Shaping a minibinder against an EF hand protein

One methionine in the target offers a binder two things at once: a side chain that lines a hydrophobic pocket, and a backbone within reach of a hydrogen bond. That target is an EF hand family protein from Trichomonas vaginalis. Every structure and binding outcome here is predicted by computation, and none is measured.

The target sequence is: MSEHRHRSRQTAASLGLSKDQYTEIEEAFNIFDADQSGSIDEKELQTAFRAMGFTVSEKEIEEIMRNYDTKGKHALDKKDFFTVCSNLVAKRDPLKHIKRLFLLFSQDHEYIKIKDLRRIAKELGEEMTEAELQEMIDRFDTDKDGMISEAEFISIMDPAKKYGK

The starting minibinder is: SSSSSDEEKYALAIKKILELVYEDVDDVDDDEFDEDLILILLLIALTAWVFAYYIKKGNKRKARKYLRRFRRKYRIARRVYRRKLRRRRQ

Co-folded model of the target and the binder:
Amino acid sequence: MSEHRHRSRQTAASLGLSKDQYTEIEEAFNIFDADQSGSIDEKELQTAFRAMGFTVSEKEIEEIMRNYDTKGKHALDKKDFFTVCSNLVAKRDPLKHIKRLFLLFSQDHEYIKIKDLRRIAKELGEEMTEAELQEMIDRFDTDKDGMISEAEFISIMDPAKKYGK
Amino acid sequence: SSSSSDEEKYALAIKKILELVYEDVDDVDDDEFDEDLILILLLIALTAWVFAYYIKKGNKRKARKYLRRFRRKYRIARRVYRRKLRRRRQ
Repeated sequence: MSEHRHRSRQTAASLGLSKDQYTEIEEAFNIFDADQSGSIDEKELQTAFRAMGFTVSEKEIEEIMRNYDTKGKHALDKKDFFTVCSNLVAKRDPLKHIKRLFLLFSQDHEYIKIKDLRRIAKELGEEMTEAELQEMIDRFDTDKDGMISEAEFISIMDPAKKYGK
Repeated sequence: SSSSSDEEKYALAIKKILELVYEDVDDVDDDEFDEDLILILLLIALTAWVFAYYIKKGNKRKARKYLRRFRRKYRIARRVYRRKLRRRRQ
């Protein structure tokens, strides 16, 4: 029992949130907890989520309330609001589609090899020479292992993110 | 002519391609991914990679040629996919 207790949580780290994401969620909670009751009413949730850029349907809100409002208060306390938002942040991964593309290219392996690039070029009817395929890998292969990692693939698909930080 | 202008065109082209992906797939549940959507996604990814390669190589003519071919193939594939999605909702 006592071994499972921790000091006051680092809620950002324990929730898998960046500092900026944690701050955004906290600010939204404070705006919608105007009476300082420590909770947000169910009818305010869709507005709160939209303010943070989440698209959450009424059916999803009903499911959230079913899972978290076990005492029928029709509200989420701060802890549960953070948990729900952290799950929504995980679903809103801005690289979700790029990561999915990586798995399709690599056939669920950890690296894209020249054989994968050749296969996909053929499937899409793009005529590319072996020299071109090799050069496409070499140009973006920072580790010089002859393969493209997920991180290297992401830098190909979203170069602004690599340089914008 | 230079490197900064080409990099801006590269970033814009990639961003535009990604926006087309987001527009087409935001309405689709993960369980509804089929072969046609997979082919569209692979087409987008290969085109972005080829485009980035030729831009870094300095061959703007080939980069533009592949972007034009992509736009043609993508429009056809997107129209077929959107028609299938509409039929499933009926």

The binder has three helices and 90 residues, so any higher residue number belongs to the target. Its second helix places Trp49 in the pocket beside that methionine, Met136. Each variant is compared with the template, meaning the best design so far.

What happens with V25H in the first helix and D30Y in the following loop? Predicted binding is about the same, and the template stays. Binder Val25 rests against target His97, whereas His25 finds no steady partner. Binder Tyr30 replaces the aspartate's salt bridge to target Arg100 with a hydrogen bond and packing, perhaps a fair exchange.

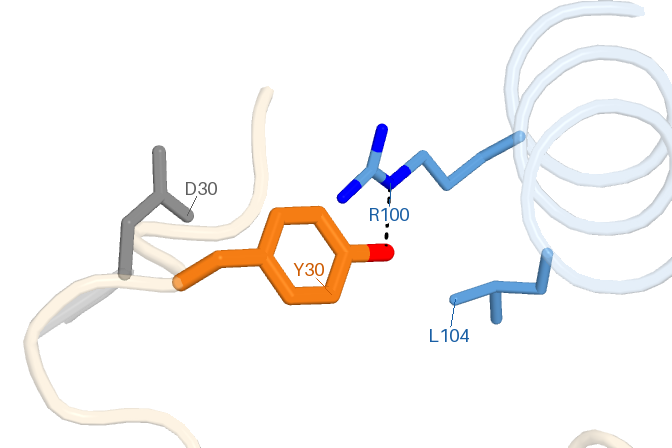
D30Y, with the old side chain in gray, the new one in orange, and target Arg100 and Leu104 in blue. Throughout, dashed lines are the polar contacts of just the one model drawn; the text counts only contacts that most of the models share.

How do L46F and W49L fare in the second helix? This variant is a far poorer predicted binder. In the template, Leu46 lies against target Ile120, Ala121, Leu124 and Glu126, while Trp49 sits among Phe105, Leu117, Phe140, Phe153 and their neighbors and hydrogen bonds to the Met136 backbone. The variant cannot be placed reliably, so its contacts are unknown. Leucine probably underfills the pocket, though either change could contribute.

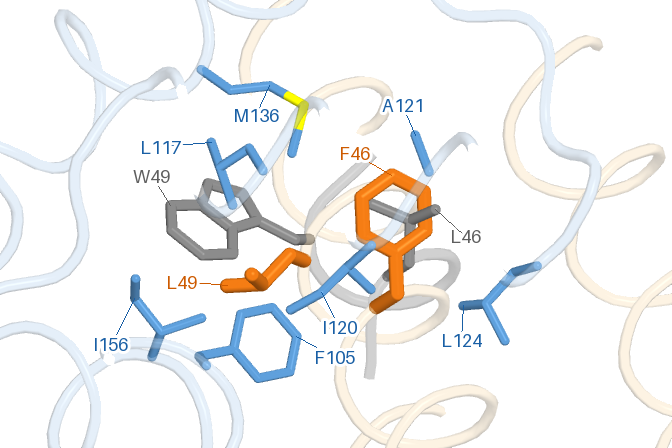
W49L and L46F, with target residues including Phe105, Ile120, Leu124 and Met136.

What about L42K and Y53W, on the same helix? They make a better predicted binder, which becomes the template. The pose shifts, and where binder Leu42 touched target Leu104, Phe105 and Ile120, Lys42 lies along Ile120 and Leu124 and forms a salt bridge with Glu123, despite nearby Arg119. Lysine's greasy stem and charged tip seem suited to this border. Binder Trp53 gives up tyrosine's hydrogen bond to target Glu135 but extends its packing to Glu132 and Arg139. Neither change can be credited alone.

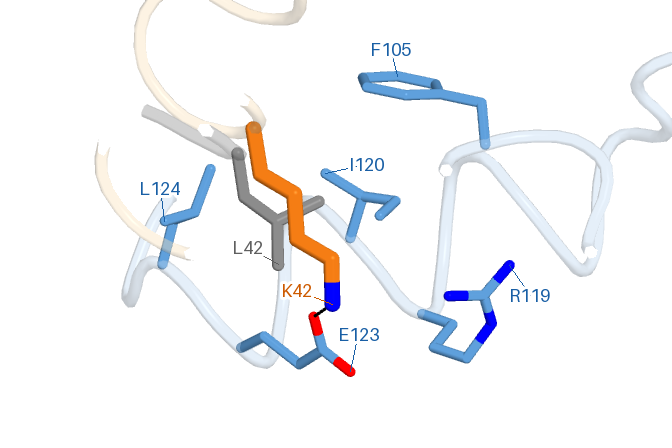
L42K among target Phe105, Arg119, Ile120, Glu123 and Leu124.

Suppose the second helix takes L39F and A48G: what follows? The result is a comparable predicted binder, and neither change is kept. In a shifted pose, binder Phe39 packs against target Leu124, which leucine only grazed, while Gly48 gives up most of alanine's contact with target Met157. Binder Ala45 also loses Met157, and Tyr66 its hydrogen bond to target Glu126. Gains and losses may cancel.

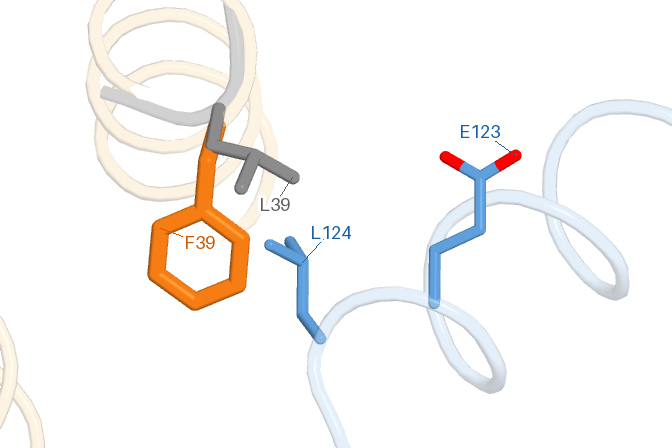
L39F beside target Glu123 and Leu124.

Where do Y22E in the first helix and F33Y in the loop lead? To a better predicted binder, and both are carried forward. Binder Glu22 loses tyrosine's contact with target Arg100 but adds a hydrogen bond to His97. Binder Tyr33 keeps a ring against Arg100 and now hydrogen bonds to it too. The pose also moves, bringing binder Ile14 and Leu18 onto target Met157, so the gain may reflect the new bonds, the repositioning, or both.

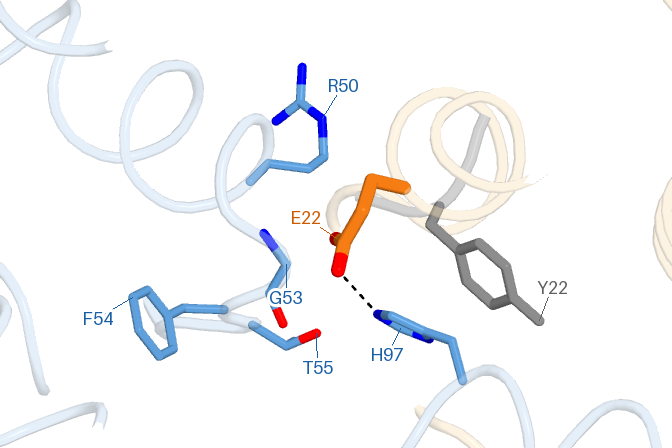
Y22E with target Arg50, Gly53, Phe54, Thr55 and His97.

What do K57S in the second helix and K73W in the third do? They yield a much poorer predicted binder. Binder Lys57 had a salt bridge to target Glu135, and Lys73 had one to Glu126 plus a hydrogen bond to the Leu124 backbone. In the altered pose, Ser57 only brushes target Arg139 and Trp73 has no lasting contact. This acidic edge appears to favor positive partners.

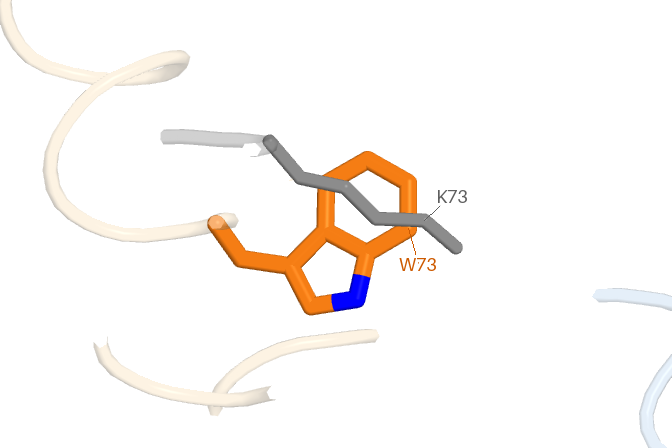
K73W, with no target residue close enough to be drawn.

How does the template respond to A11G in the first helix and L39M in the second? The variant is a poorer predicted binder. Binder Ala11 sat against target Pro159 and Ala160, and Leu39 against Glu123 and Leu124, but both replacements make only glancing contact. Binder Glu22 also loses its hydrogen bond to target His97. Looser packing is a plausible cause.

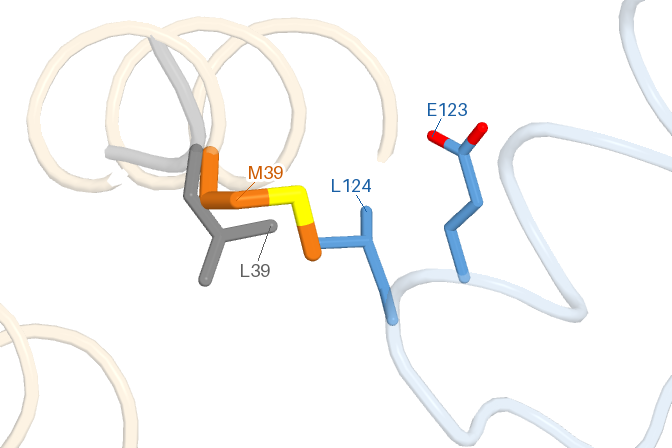
L39M next to target Glu123 and Leu124.

And if L43N is paired with L46F in the second helix? A poorer predicted binder results. Binder Asn43 still touches target Leu124, but sets a polar amide against a greasy side chain. Phe46 keeps leucine's partners and adds target Phe105, Leu117, Met128, Leu133 and Met136, while binder Ile14, Leu18 and Val21 lose contacts. The larger ring may disturb the seating of the first helix, or asparagine may be the cost. Touching more residues does not guarantee a gain.

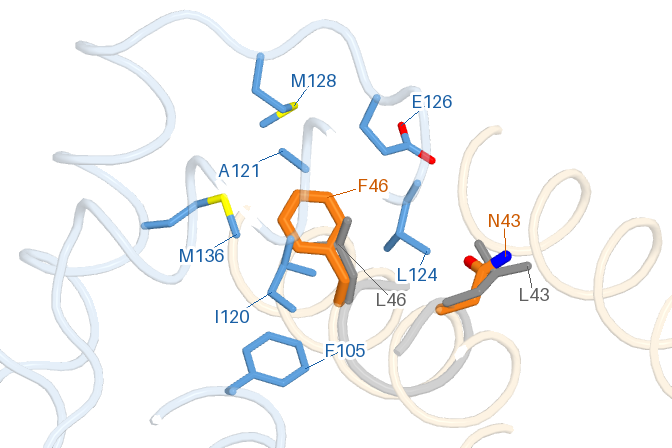
L46F and L43N, with target residues including Phe105, Ile120, Leu124 and Met128.

What comes of A11D and V21A, both in the first helix? This design is a poorer predicted binder than the template. Binder Asp11 keeps target Pro159 but drops Ala160, and Ala21 no longer reaches His97 as valine did. Binder Ile14 also leaves target Met157 and Pro159, and Asp30 loses its salt bridge to Arg100, suggesting that this whole flank loosens.

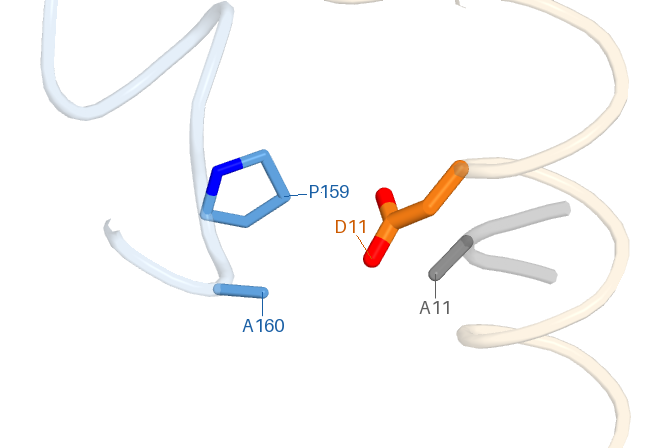
A11D beside target Pro159 and Ala160.

What does L18M do by itself in the first helix? It gives a better predicted binder and joins the template. Both side chains pack against target Met157, but flexible, unbranched methionine may let the neighboring helix settle: binder Ile38 gains target Leu104, and Ala45 gains Met157. Binder Lys15 also moves clear of the like charge on target Lys162. The gain comes even though binder Glu22 loses its hydrogen bond to His97 and Leu41 its contact with Leu104.

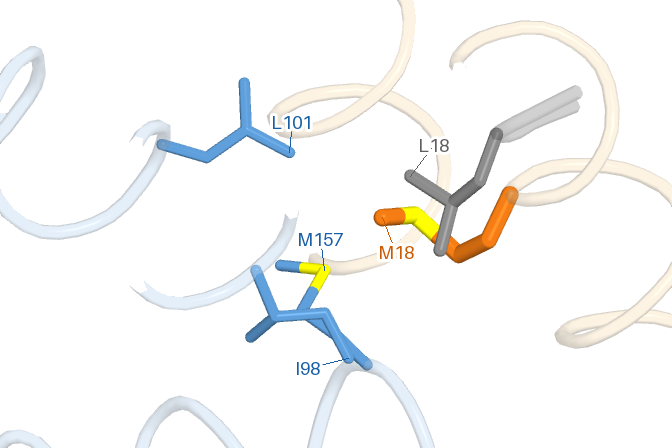
L18M with target Ile98, Leu101 and Met157.

How about D30W, alone in the loop? It is a far poorer predicted binder. Binder Asp30, by now in a salt bridge with target Lys96, gives way to a ring lying on Arg100, and binder Tyr33 loses its own packing there. Tyrosine at 30 was tolerated in an earlier setting, so lost charge is unlikely to be the whole explanation. The bulkier tryptophan may compete with Tyr33.

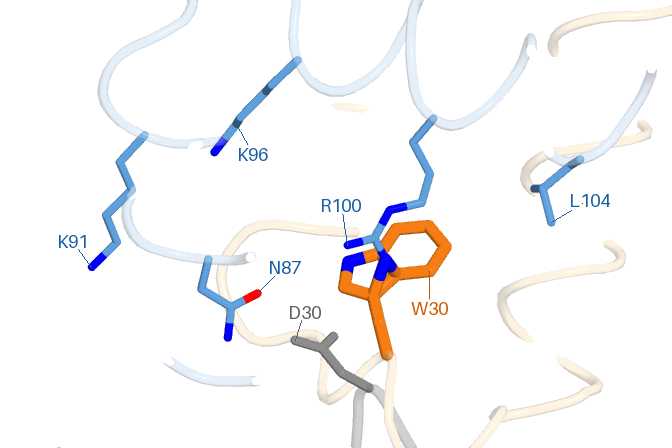
D30W with target Asn87, Lys91, Lys96, Arg100 and Leu104.

What should we expect from K42G and A45M in the second helix? The pair makes a much poorer predicted binder. Binder Lys42 had packed on target Ile120 and paired with Glu123, while Ala45 nestled against Leu101, Phe105 and Met157. No dependable pose emerges to show new contacts. Glycine removes the salt bridge and may weaken the helix, and methionine may be too large for alanine's place.

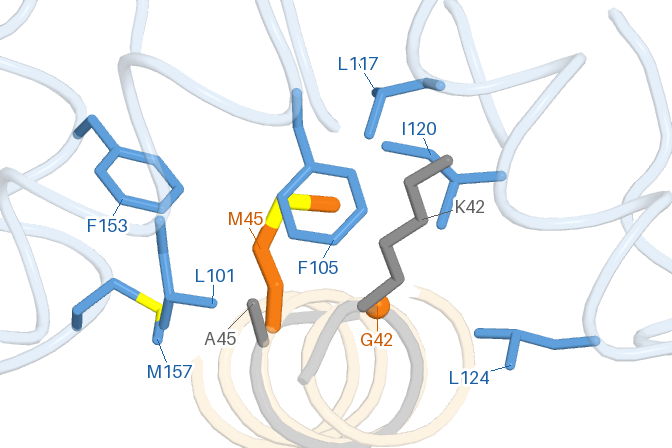
A45M and K42G, with target residues including Leu101, Phe105, Ile120 and Met157.

How does the loop take D26N with Y33E? The outcome is a far poorer predicted binder. Binder Asp26 had no regular partner, and Asn26 merely skims the target's Thr55. Glu33 loses tyrosine's packing on target Arg100 and forms no steady salt bridge in return. The missing ring is the likelier cause, although the changes are not separated.

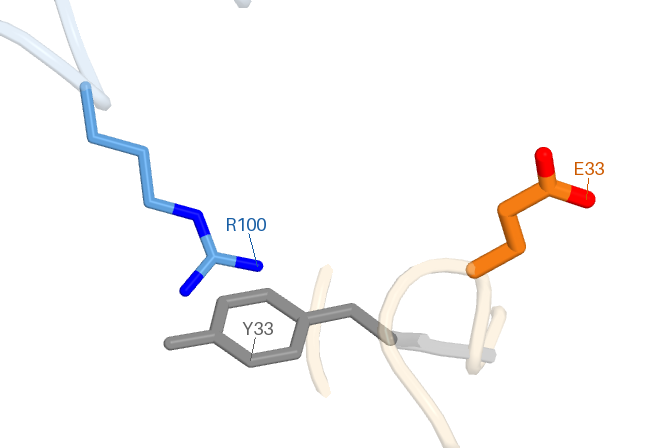
Y33E and target Arg100.

What happens when Y10W in the first helix, D29E in the loop and W53L in the second helix come together? They produce a poorer predicted binder. Binder Trp10 keeps target Pro159 and adds packing and a backbone hydrogen bond at Ile156, while position 29 stays out of steady contact. Leu53 retains target Glu135 and Arg139 but loses Glu132 and Met136, and binder Met18 comes off Met157. Those losses may outweigh what Trp10 adds.

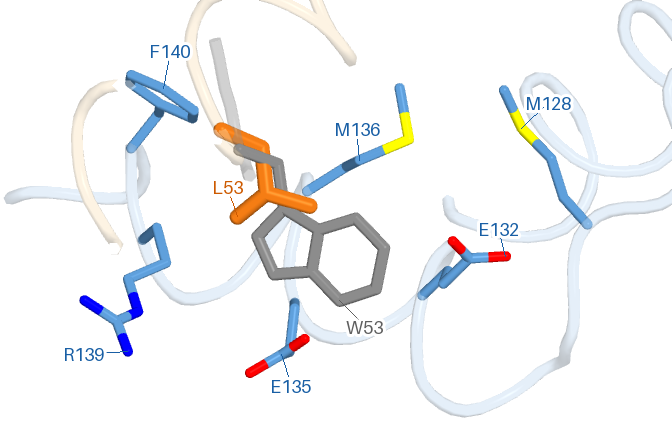
W53L with target residues including Glu132, Glu135, Met136 and Arg139.

Where do W49I in the second helix and Y66N in the third leave us? With a much poorer predicted binder. The pose shifts, and of tryptophan's pocket partners binder Ile49 keeps only target Phe105 and Phe153, with no hydrogen bond to Met136. Asn66 loses tyrosine's contact with target Glu126. Both variants that shrink position 49 fare very badly, which suggests the pocket wants a large ring, though each carries a second change.

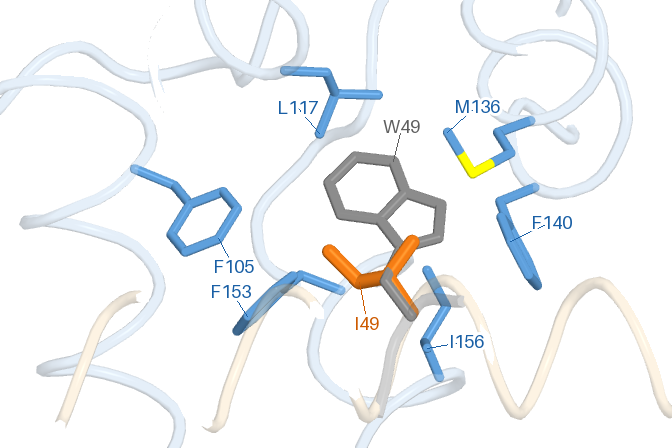
W49I among target Phe105, Leu117, Met136, Phe140, Phe153 and Ile156.

What of A11K and V25T in the first helix, with I38F in the second? This variant is a better predicted binder and takes over as the template. Binder Thr25 packs and hydrogen bonds with target His97, which the similarly shaped valine hardly reached. Lys11 keeps target Pro159 and Ala160, and Phe38 keeps Leu104. Elsewhere, binder Glu22 and Asp26 gain salt bridges to target Arg92 and Lys42 reaches Leu104, while Asp30 loses its bridge to Lys96. The credit belongs to the changes as a group.

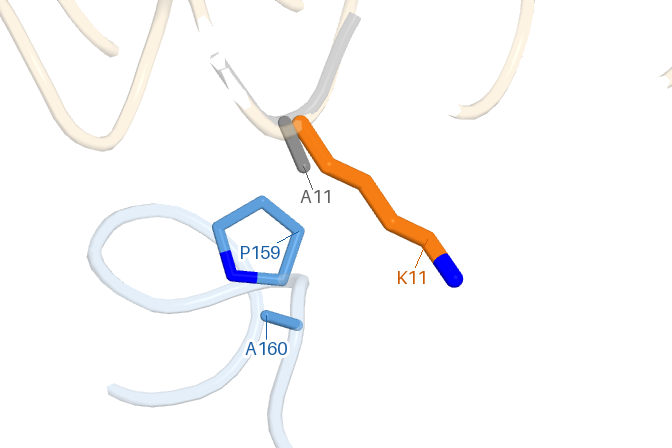
A11K beside target Pro159 and Ala160.

How do E22S in the first helix and D29E in the loop compare? Predicted binding is essentially unchanged, so the template stands. Binder Ser22 trades glutamate's salt bridge with target Arg92 for a hydrogen bond to His97, while Thr25 loses His97 and Asp26 its bridge to Arg92. Glu29 avoids aspartate's closeness to the target's Glu60. Relief of that repulsion may offset the losses, or these polar contacts may simply count for little.

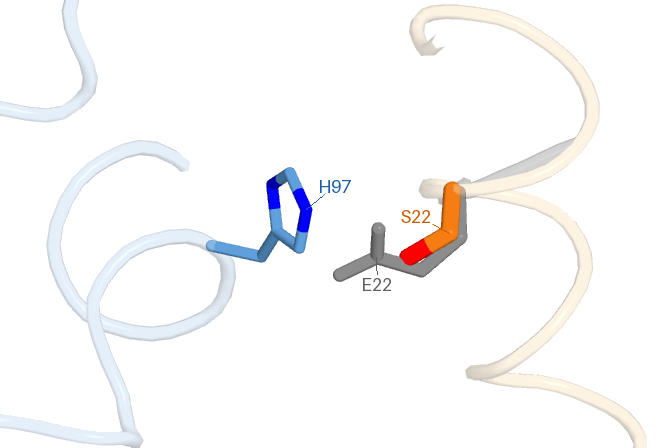
E22S beside target His97.

The best design overall carries A11K, L18M, Y22E, V25T, F33Y, I38F, L42K and Y53W, and is a far better predicted binder than the start, with a confidently modelled interface.

Its sequence is: SSSSSDEEKYKLAIKKIMELVEEDTDDVDDDEYDEDLFLILKLIALTAWVFAWYIKKGNKRKARKYLRRFRRKYRIARRVYRRKLRRRRQ

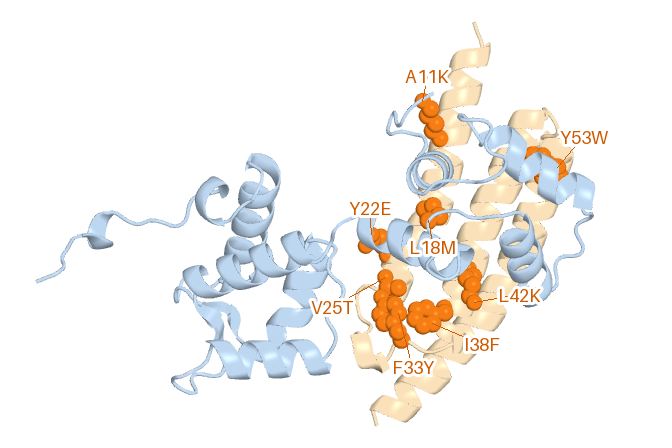
The final complex, with the target in pale blue, the binder in pale orange, and side chains that differ from the start as orange spheres.

So what does this target want from a binder? The predictions favor a second helix with tryptophan at 49, filling the pocket and bonding to the target's Met136 backbone. Around it they favor a small residue at binder position 45, leucines at 43 and 46, a broad ring at 53, and lysine at 42, where hydrophobic surface meets target Glu123. Positive side chains at binder positions 57, 69 and 73 complement target Glu135 and Glu126.

On the other flank, the predictions favor methionine at binder position 18 against target Met157, tyrosine at 33 against Arg100, and first-helix side chains that reach His97 and Pro159, with some latitude at 22, 25 and 29. They disfavor tryptophan at 30 and, judging from combined changes, shrinking 49 or 53, enlarging 45 or 46, removing the ring at 33, or giving up the lysines that face the target's acidic edge.